Engineer: A tryptophan on a strand is the most distinctive residue of this site. The target is a ubiquitin-like domain-containing protein from a Gemmatimonadaceae bacterium, and the design is a 77-residue helical minibinder.

The target sequence is MTSIPFVQSLRTTRDVIRVGDANGAALYVRVEVPDVWDVVRVAASPDASVQSVKSAALAELVPGAEERAWVIKLRGFEVLDESRSLTQAGAVNGTIFLLTHRRRRAVK

The starting binder is DDEEFMEALKDAYEEQLEKDGDPDYAPFALQFVKDHGFSDKVYKALEKAFKKGFADDMSMMAFALLVLATIREAEAQ

The predicted pose of the binder on its target:
Amino acid sequence: MTSIPFVQSLRTTRDVIRVGDANGAALYVRVEVPDVWDVVRVAASPDASVQSVKSAALAELVPGAEERAWVIKLRGFEVLDESRSLTQAGAVNGTIFLLTHRRRRAVK
Amino acid sequence: DDEEFMEALKDAYEEQLEKDGDPDYAPFALQFVKDHGFSDKVYKALEKAFKKGFADDMSMMAFALLVLATIREAEAQ
Repeated sequence: MTSIPFVQSLRTTRDVIRVGDANGAALYVRVEVPDVWDVVRVAASPDASVQSVKSAALAELVPGAEERAWVIKLRGFEVLDESRSLTQAGAVNGTIFLLTHRRRRAVK
Repeated sequence: DDEEFMEALKDAYEEQLEKDGDPDYAPFALQFVKDHGFSDKVYKALEKAFKKGFADDMSMMAFALLVLATIREAEAQ
């Protein structure tokens, strides 16, 4: 019943990354990282910082990353104060963050 | 070619996320093929592929490969 058998083998994904005390009321968010063609799903307490979500994504997808060289964006805007909680930054359940390297993109 | 298509798809998705943080993979891909002049046959094949419950836990690479493979199958029929 699959129309794309080779792609089916690529759908094995890592477990949801837990940030903060997310056993109770958690926000489920995704962090898309185009530089490595990948994504992480994060279950985070709403009062967890954006920085903690960014750090978890980098630890998983870009080990050894210099965190200052990477930008996390929400709805097209860089989250400038990464110490803000997910809720303070405007994240809701289902939010997709974009995480990109500052120096990667040339003007196209 | 296939590599150029996958890069274009990734760039468009990144651009869409940067603009407004929406949509998920499936709604984005359906709009993408519509906007780029793919046939209704391609659109329906892709819609069917995502309806089979492809989870939002796919990597961006897996997503791009799924879209490409679905288009090729639809165009070959």

Analyst: That is target Trp37, and the binder meets it with its first and fourth helices. Every structure and every effect on binding here is a computed estimate, and none is a measurement.

Engineer: Would the swap Glu73Phe, in the binder's fourth helix, likely compromise its hold on the target?

Analyst: Unlikely; the predicted hold stays about the same. The glutamate only grazes target Ile4, and the phenylalanine finds no lasting partner, so the position seems peripheral. The starting design remains the running best.

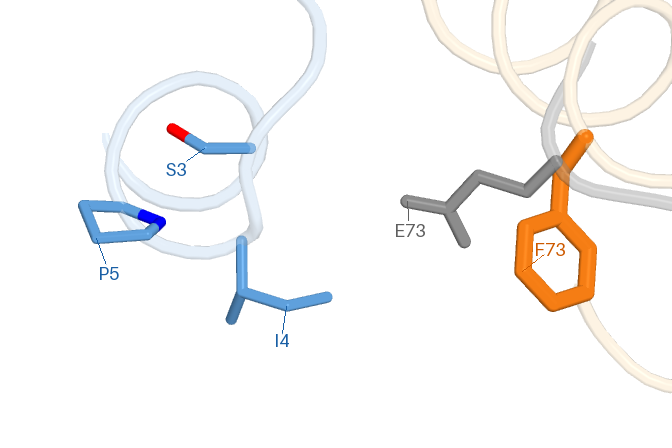
Glu73Phe near target Ser3, Ile4 and Pro5, with the old side chain gray, the new one orange and target residues blue, as in all close-ups. Each close-up shows one of several predicted models, with close polar atoms joined by dashes; the text goes by what most predictions agree on, which may be fewer bonds.

Engineer: Does Ala69Pro give better affinity than the running best has?

Analyst: No, far poorer predicted affinity. The alanine rests against target Ile4, whereas the candidate has no reliable placement. Proline lacks the amide hydrogen that a helix needs, so it probably distorts the fourth helix.

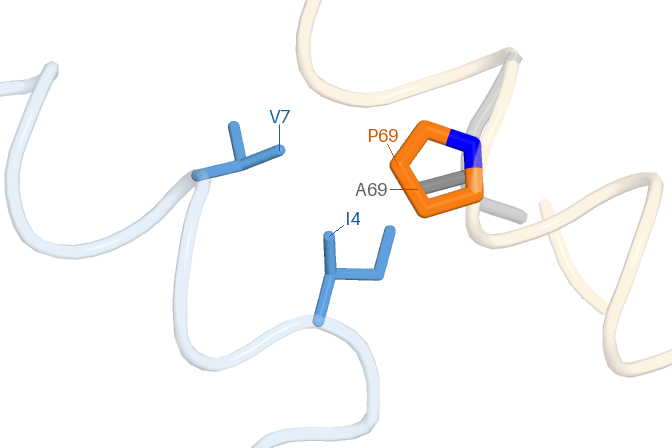
Ala69Pro beside target Ile4 and Val7.

Engineer: Does Asp57Glu make the binder stickier?

Analyst: No, it is predicted to be much less sticky. This loop aspartate hydrogen-bonds to target Thr13 and lies against target Arg41. Glutamate keeps the charge but adds a methylene, and the binding arrangement becomes uncertain. That suggests reach and shape matter here, beyond charge alone.

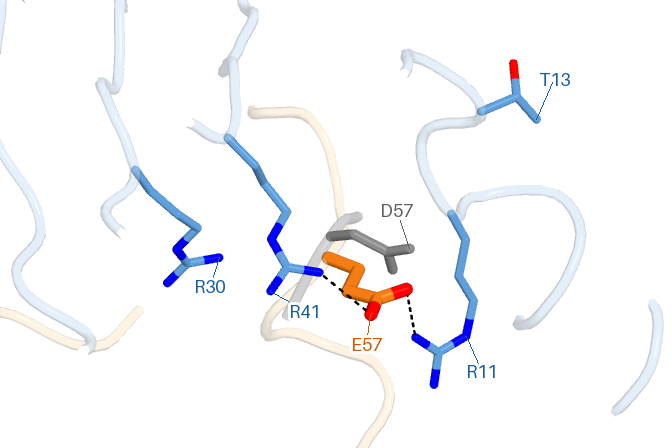
Asp57Glu among target Arg11, Thr13, Arg30 and Arg41.

Engineer: Do Lys10Tyr and Asp11Gly, in the first helix, leave binding intact?

Analyst: No, they severely impair predicted binding, and no convincing complex emerges. The lysine lies across target Pro34 and Trp37 and hydrogen-bonds to the proline's backbone, while the aspartate has no stable contact. A rigid ring may fit badly, or glycine may loosen the helix; the two effects cannot be separated.

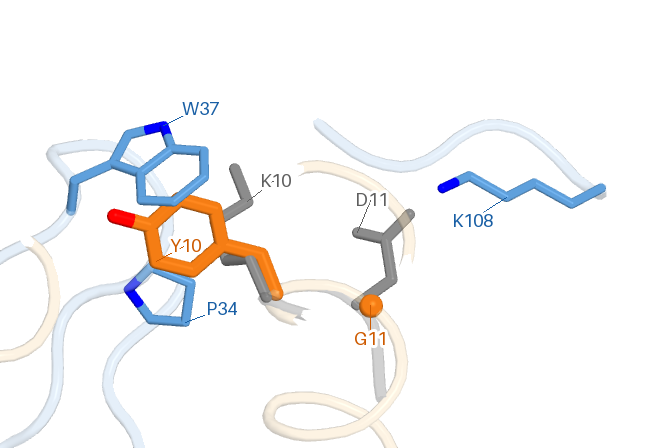
Lys10Tyr and Asp11Gly with target Pro34, Trp37 and Lys108.

Engineer: Does a candidate with Leu17Tyr, Gly21Arg, Asp57Gln and Met58Asn hold on as well as before?

Analyst: No, it is expected to hold on far less well. Binder Leu17 nestles against target Glu32, Ile96 and Leu98, Gly21 skims target Arg75 and Ile96, and Met58 leans on target Arg11. The candidate cannot be placed with confidence. Tyrosine might crowd the leucine's patch, but the sensitive Asp57 changes too, so the cause stays open.

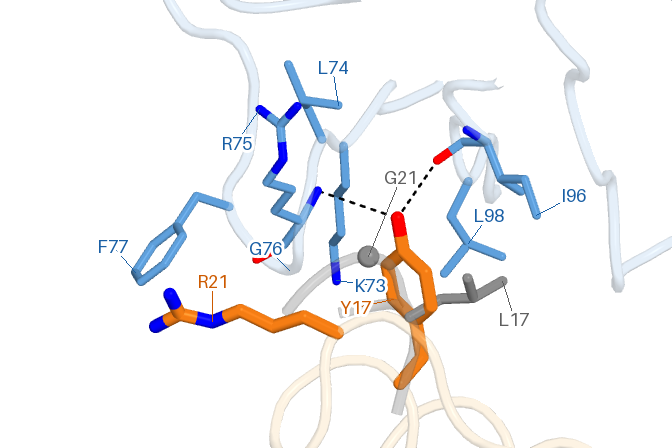
Leu17Tyr and Gly21Arg near target Arg75, Ile96 and Leu98.

Engineer: Determine whether Leu65Ala retains, exceeds or falls short of the binding of the running best.

Analyst: It falls far short in the prediction. The leucine reaches from the fourth helix to target Val7, and with alanine there is no dependable docking. Alanine suits helices, so the likelier cause is lost hydrophobic bulk, at the interface or within the binder.

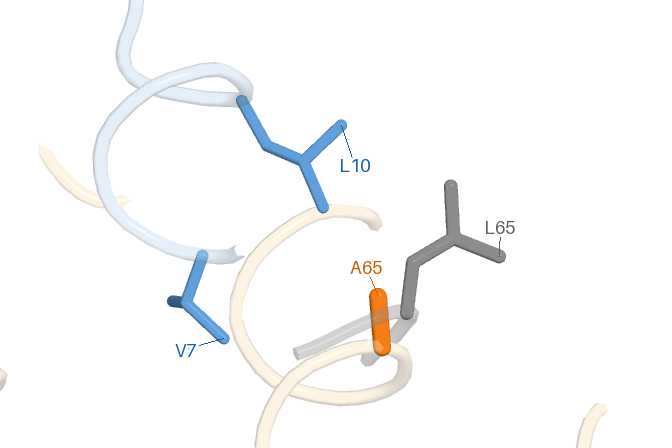
Leu65Ala facing target Val7 and Leu10.

Engineer: Would Lys10Gln with Glu14Asp likely compromise the hold?

Analyst: Yes, likely by a lot, and the binder's placement becomes doubtful. Binder Glu14 touches target Pro34 and Leu98 and forms a salt bridge with target Arg104. Both replacements are polar but shorter, so they may cover less of the surface around target Pro34. Neither is tested alone.

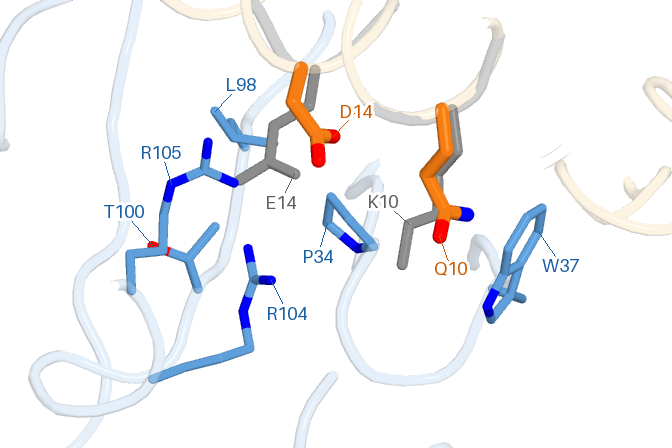
Glu14Asp and Lys10Gln near target Pro34, Trp37, Leu98 and Arg104.

Engineer: Do Glu14Asn, Lys19Gln, Tyr25Phe and Glu73Asn give better affinity?

Analyst: No, much poorer computed affinity, with no trustworthy complex to inspect. Binder position 14 loses both length and charge, and position 25, in the second helix, loses the hydroxyl suited to its hydrogen bond with target Glu32. Binder Lys19 and Glu73 make only glancing contacts, so I suspect the other two, without proof.

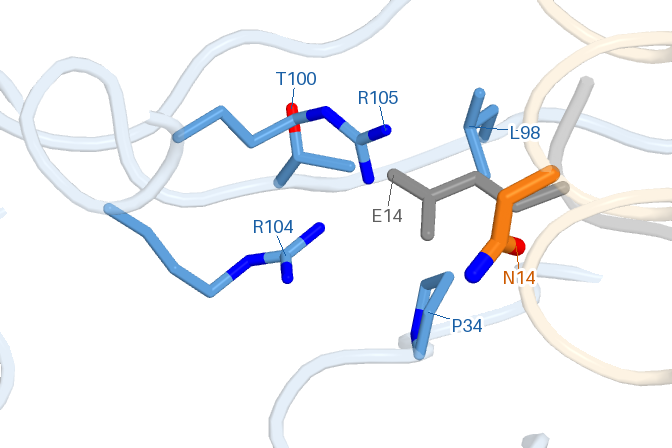
Glu14Asn near target Pro34, Leu98 and Arg104.

Engineer: Do the loop swaps Phe54Leu and Ser59Asp make the binder stickier?

Analyst: No, far less sticky, as modelled. The phenylalanine has no regular target partner, and the leucine gains a backbone hydrogen bond to target Arg11. The serine sits against target Asp38; its replacement touches target Thr12 and Val39 but brings a negative charge close to that aspartate. Repulsion is a plausible cause. Binder Glu18 also loses its backbone bond to target Gly76.

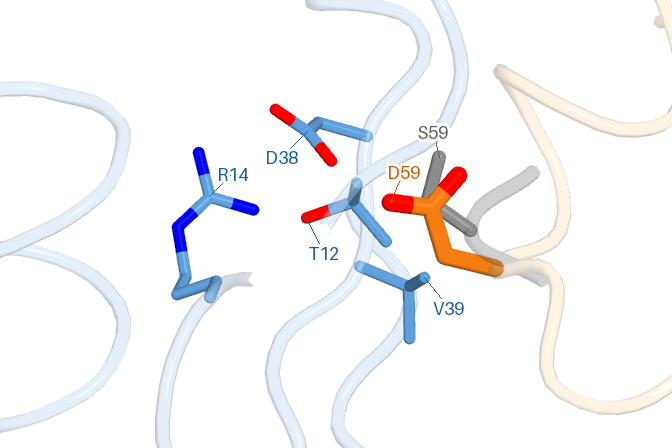
Ser59Asp beside target Thr12, Asp38 and Val39.

Engineer: Do Glu18Ala, Gly21Asn, Tyr25Phe and Phe54Tyr leave binding intact?

Analyst: No, predicted binding suffers badly. Binder Glu18 packs against target Lys73 and Leu98, pairs its charge with that lysine and bonds to target Gly76; alanine keeps none of this. The binder shifts, bringing its Phe25 onto target Trp37 and its Tyr54 onto target Val7, while its Met6 leaves the tryptophan. Losing the glutamate's anchoring may contribute, though four swaps share the result.

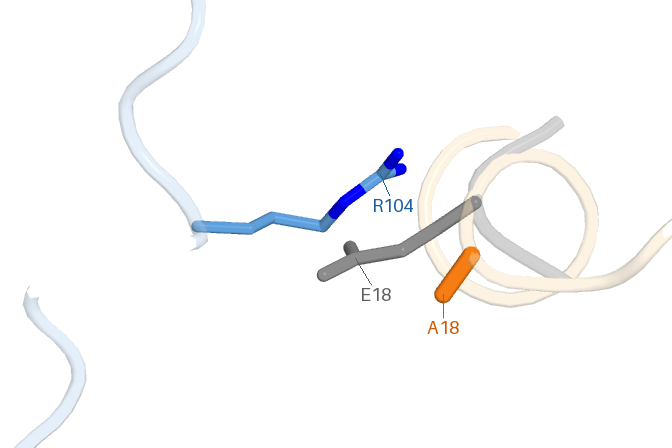
Glu18Ala with target Arg104.

Engineer: Does a candidate with Asp11Thr, Tyr13Arg, Leu65Phe and Glu73Tyr still hold on as well?

Analyst: No, the modelled hold is much weaker. Arginine keeps the tyrosine's contact with target Glu32 and adds a salt bridge, but binder Tyr25 loses its hydrogen bond there. Binder Phe65 fails to keep the leucine's contact with target Val7, and the other two swapped residues find no firm partners. Binder Glu14 leaves target Leu98 and approaches the like-charged target Asp35. One attractive charge pair apparently cannot offset these disturbances.

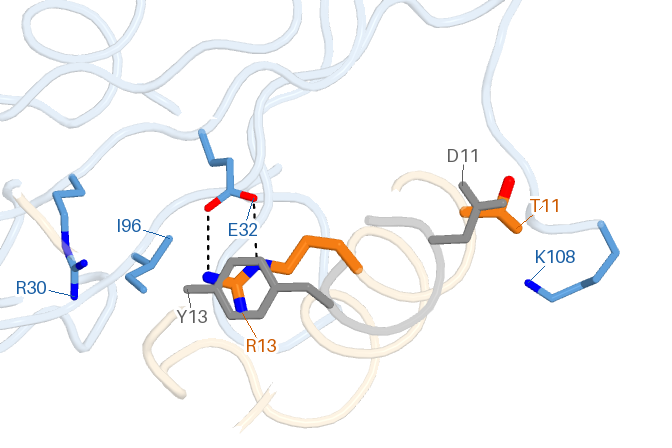
Tyr13Arg and Asp11Thr near target Arg30, Glu32 and Ile96.

Engineer: Does Met61Arg retain, exceed or fall short of the binding of the running best?

Analyst: It exceeds it in the prediction and becomes the running best. Both residues, early in the fourth helix, lie against target Trp37 and share a backbone hydrogen bond with it. Arginine's flat, charged end can sit favorably on an aromatic ring, which may help, though the local contacts alone don't explain the gain. Elsewhere, binder Asp57 gains a salt bridge to target Arg11 and a backbone bond to target Thr12, while binder Glu14 loses its bridge to target Arg104.

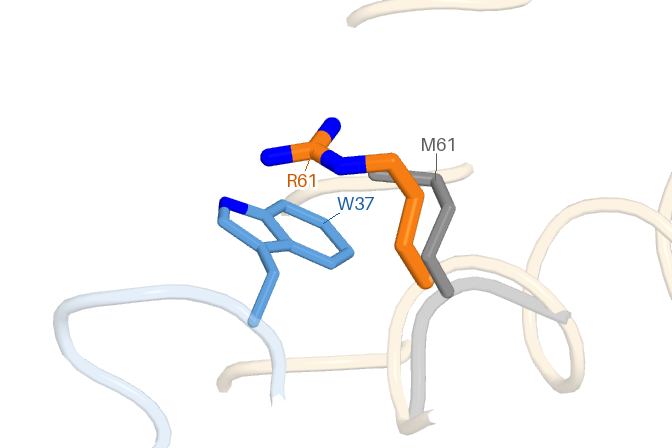
Met61Arg against target Trp37.

Engineer: On top of Arg61, would Met60Leu with Ala62Asn likely compromise the hold?

Analyst: Unlikely; the hold would probably tighten, and both swaps join the running best. Leucine gives up methionine's contact with target Glu32 but stays on target Pro34 and Trp37, backbone bond included. Asparagine keeps alanine's contact with target Leu10 and adds a hydrogen bond to its backbone. That may help, but the credit belongs to the pair. The gain comes despite binder Lys10 losing its hydrogen bond to target Pro34.

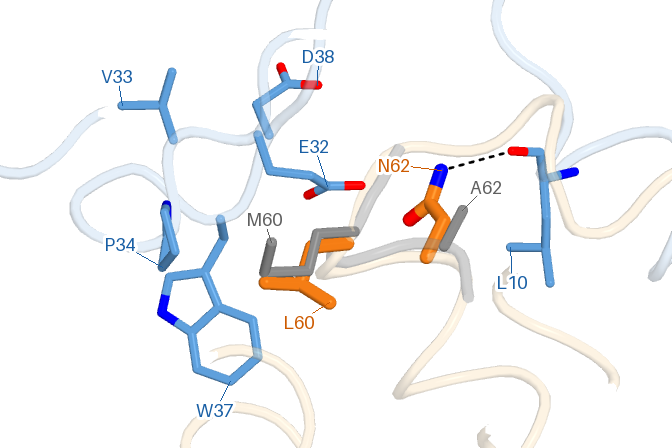
Met60Leu and Ala62Asn with target Leu10, Glu32, Pro34 and Trp37.

Engineer: Do Leu17Val and Arg61Glu give better affinity than that design has?

Analyst: No, predicted affinity drops sharply, and the candidate has no credible docking. Valine is shorter and less comfortable in a helix, so it may not reach target Ile96 and Leu98. Glutamate puts a negative charge by the electron-rich ring of target Trp37. Either could be responsible.

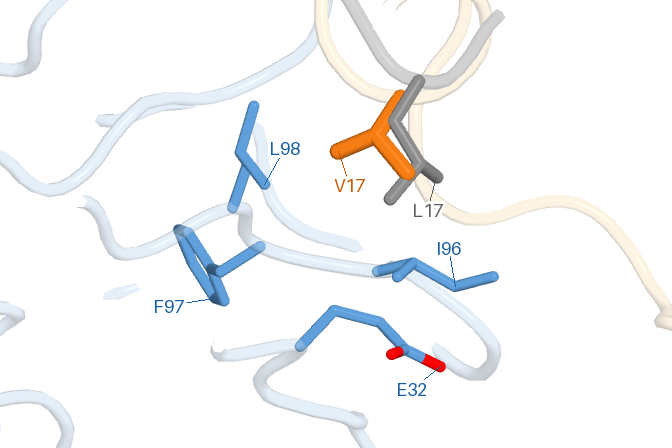
Leu17Val facing target Glu32, Ile96 and Leu98.

Engineer: Do Glu7Asp, Glu14Val, Pro23Tyr and Asp24Phe make the binder stickier?

Analyst: No, it is expected to be far less sticky, with its position on the target unresolved. Binder Glu7 and Pro23 only brush target Trp37 and Ile96, respectively. More may be at stake in binder Asp24's salt bridge with target Arg30, which phenylalanine cannot make, and binder Glu14's packing on target Pro34 and Leu98.

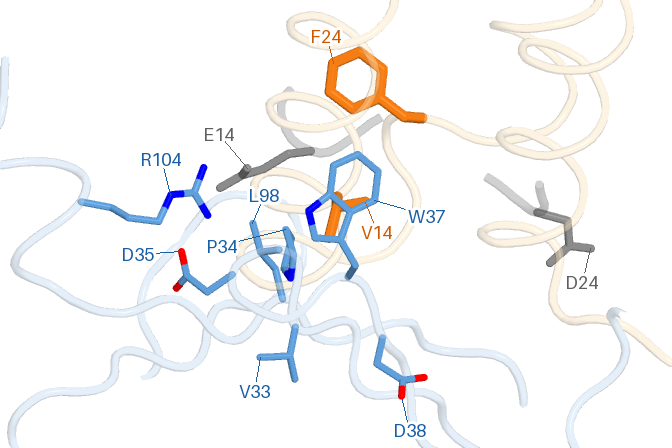
Glu14Val and Asp24Phe with target Pro34, Asp35, Trp37 and Leu98.

Engineer: Does Gly53Val leave binding intact?

Analyst: Yes, predicted binding is essentially untouched. The loop glycine hardly reaches target Val7, whereas valine packs against both it and target Arg11. However, binder Lys52 and Met58 lose their contacts with those same residues, so the changes may cancel. The swap is not carried forward.

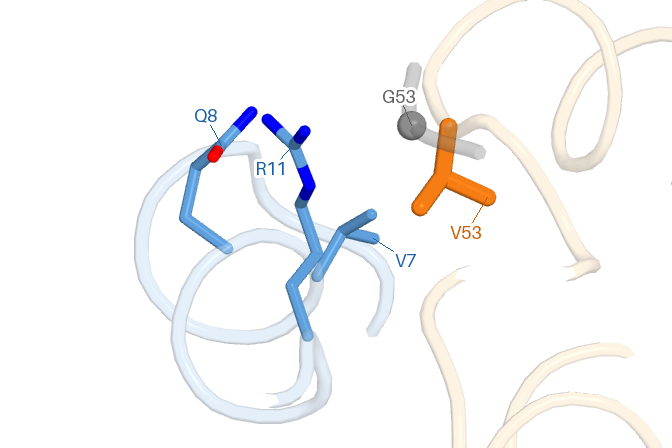
Gly53Val beside target Val7, Gln8 and Arg11.

Engineer: Does a candidate with Glu14Arg, Tyr25Asp, Asp57Ser and Arg61Trp hold on as well as before?

Analyst: No, its predicted hold is far weaker, and no reliable complex forms. Serine cannot reproduce binder Asp57's salt bridges with target Arg11 and Arg41, and the new aspartate could repel target Glu32. The other swaps reverse a charge near target Pro34 and add a bulky ring by target Trp37. No single cause is isolated.

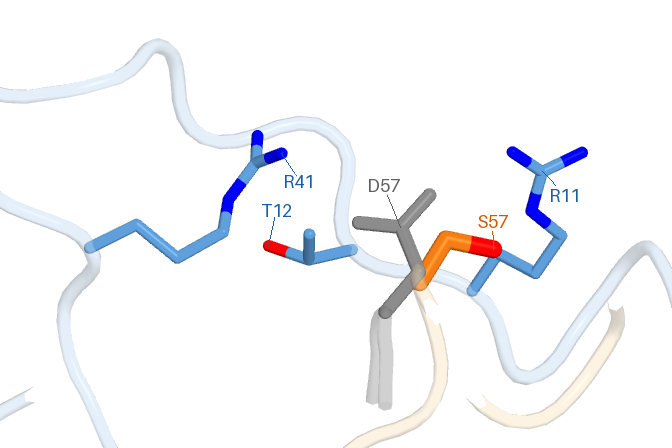
Asp57Ser near target Arg11, Thr12 and Arg41.

Engineer: Does a candidate with Glu7Leu, Tyr25Lys, Phe54Gly and Ala69His retain, exceed or fall short of the running best?

Analyst: It exceeds it in computed binding, and all four are kept. Leucine packs against target Trp37, which the glutamate only skirts. Lysine replaces tyrosine's hydrogen bond to target Glu32 with a salt bridge. Glycine trades packing on target Arg11 for a backbone hydrogen bond, and histidine adds target Thr2 to alanine's contact with target Phe6. Binder Asp22 also gains a salt bridge with target Arg75. Each is chemically sensible, but their separate contributions are unknown.

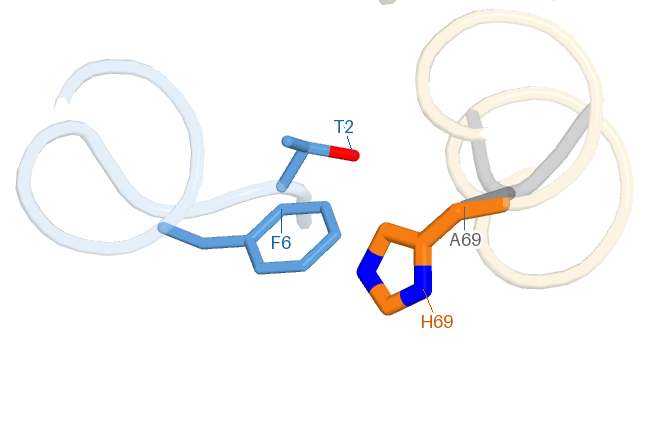
Ala69His against target Thr2 and Phe6.

Engineer: Which design is best overall?

Analyst: That one, carrying Glu7Leu, Tyr25Lys, Phe54Gly, Met60Leu, Met61Arg, Ala62Asn and Ala69His. It is predicted to bind far better than the start, with a confidently modelled interface.

Its sequence is DDEEFMLALKDAYEEQLEKDGDPDKAPFALQFVKDHGFSDKVYKALEKAFKKGGADDMSLRNFALLVLHTIREAEAQ

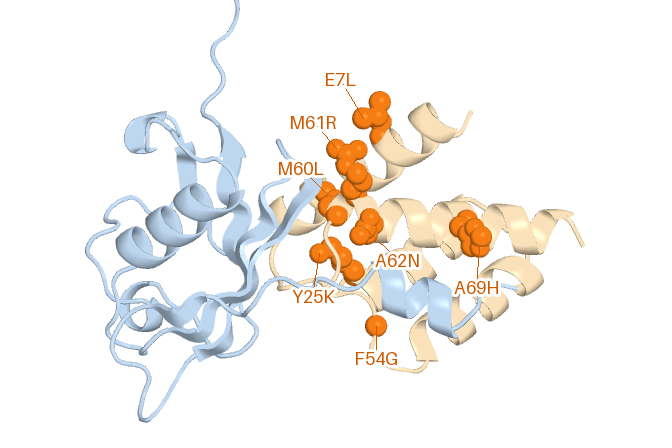
The final complex, with the target pale blue, the binder pale orange and the side chains that differ from the start as orange spheres.

Engineer: So what does this target want from a binder?

Analyst: The predictions favor surrounding target Trp37 and Pro34 with hydrocarbon, from binder Met6, Leu7, Leu60 and the long stems of Lys10 and Glu14. Binder Arg61 belongs against the tryptophan, with the backbone at 60 and 61 bonded to it. They also favor leucine at binder 17 for target Ile96 and Leu98, leucines at 65 and 66 along the fourth helix, and asparagine at 62 for the backbone of target Leu10.

Around that, they favor complementary charges: binder Glu18 for target Lys73, Asp22 for target Arg75, Asp24 and Asp56 for target Arg30, Lys25 for target Glu32, and Asp57 for target Arg11.

The clearest things to avoid, each tested alone, are proline at binder 69, alanine at 65 and glutamate at 57. Combined swaps also argue, less firmly, against replacing binder Lys10, Glu14 or Leu17, and against placing acids beside target Asp38 or Glu32.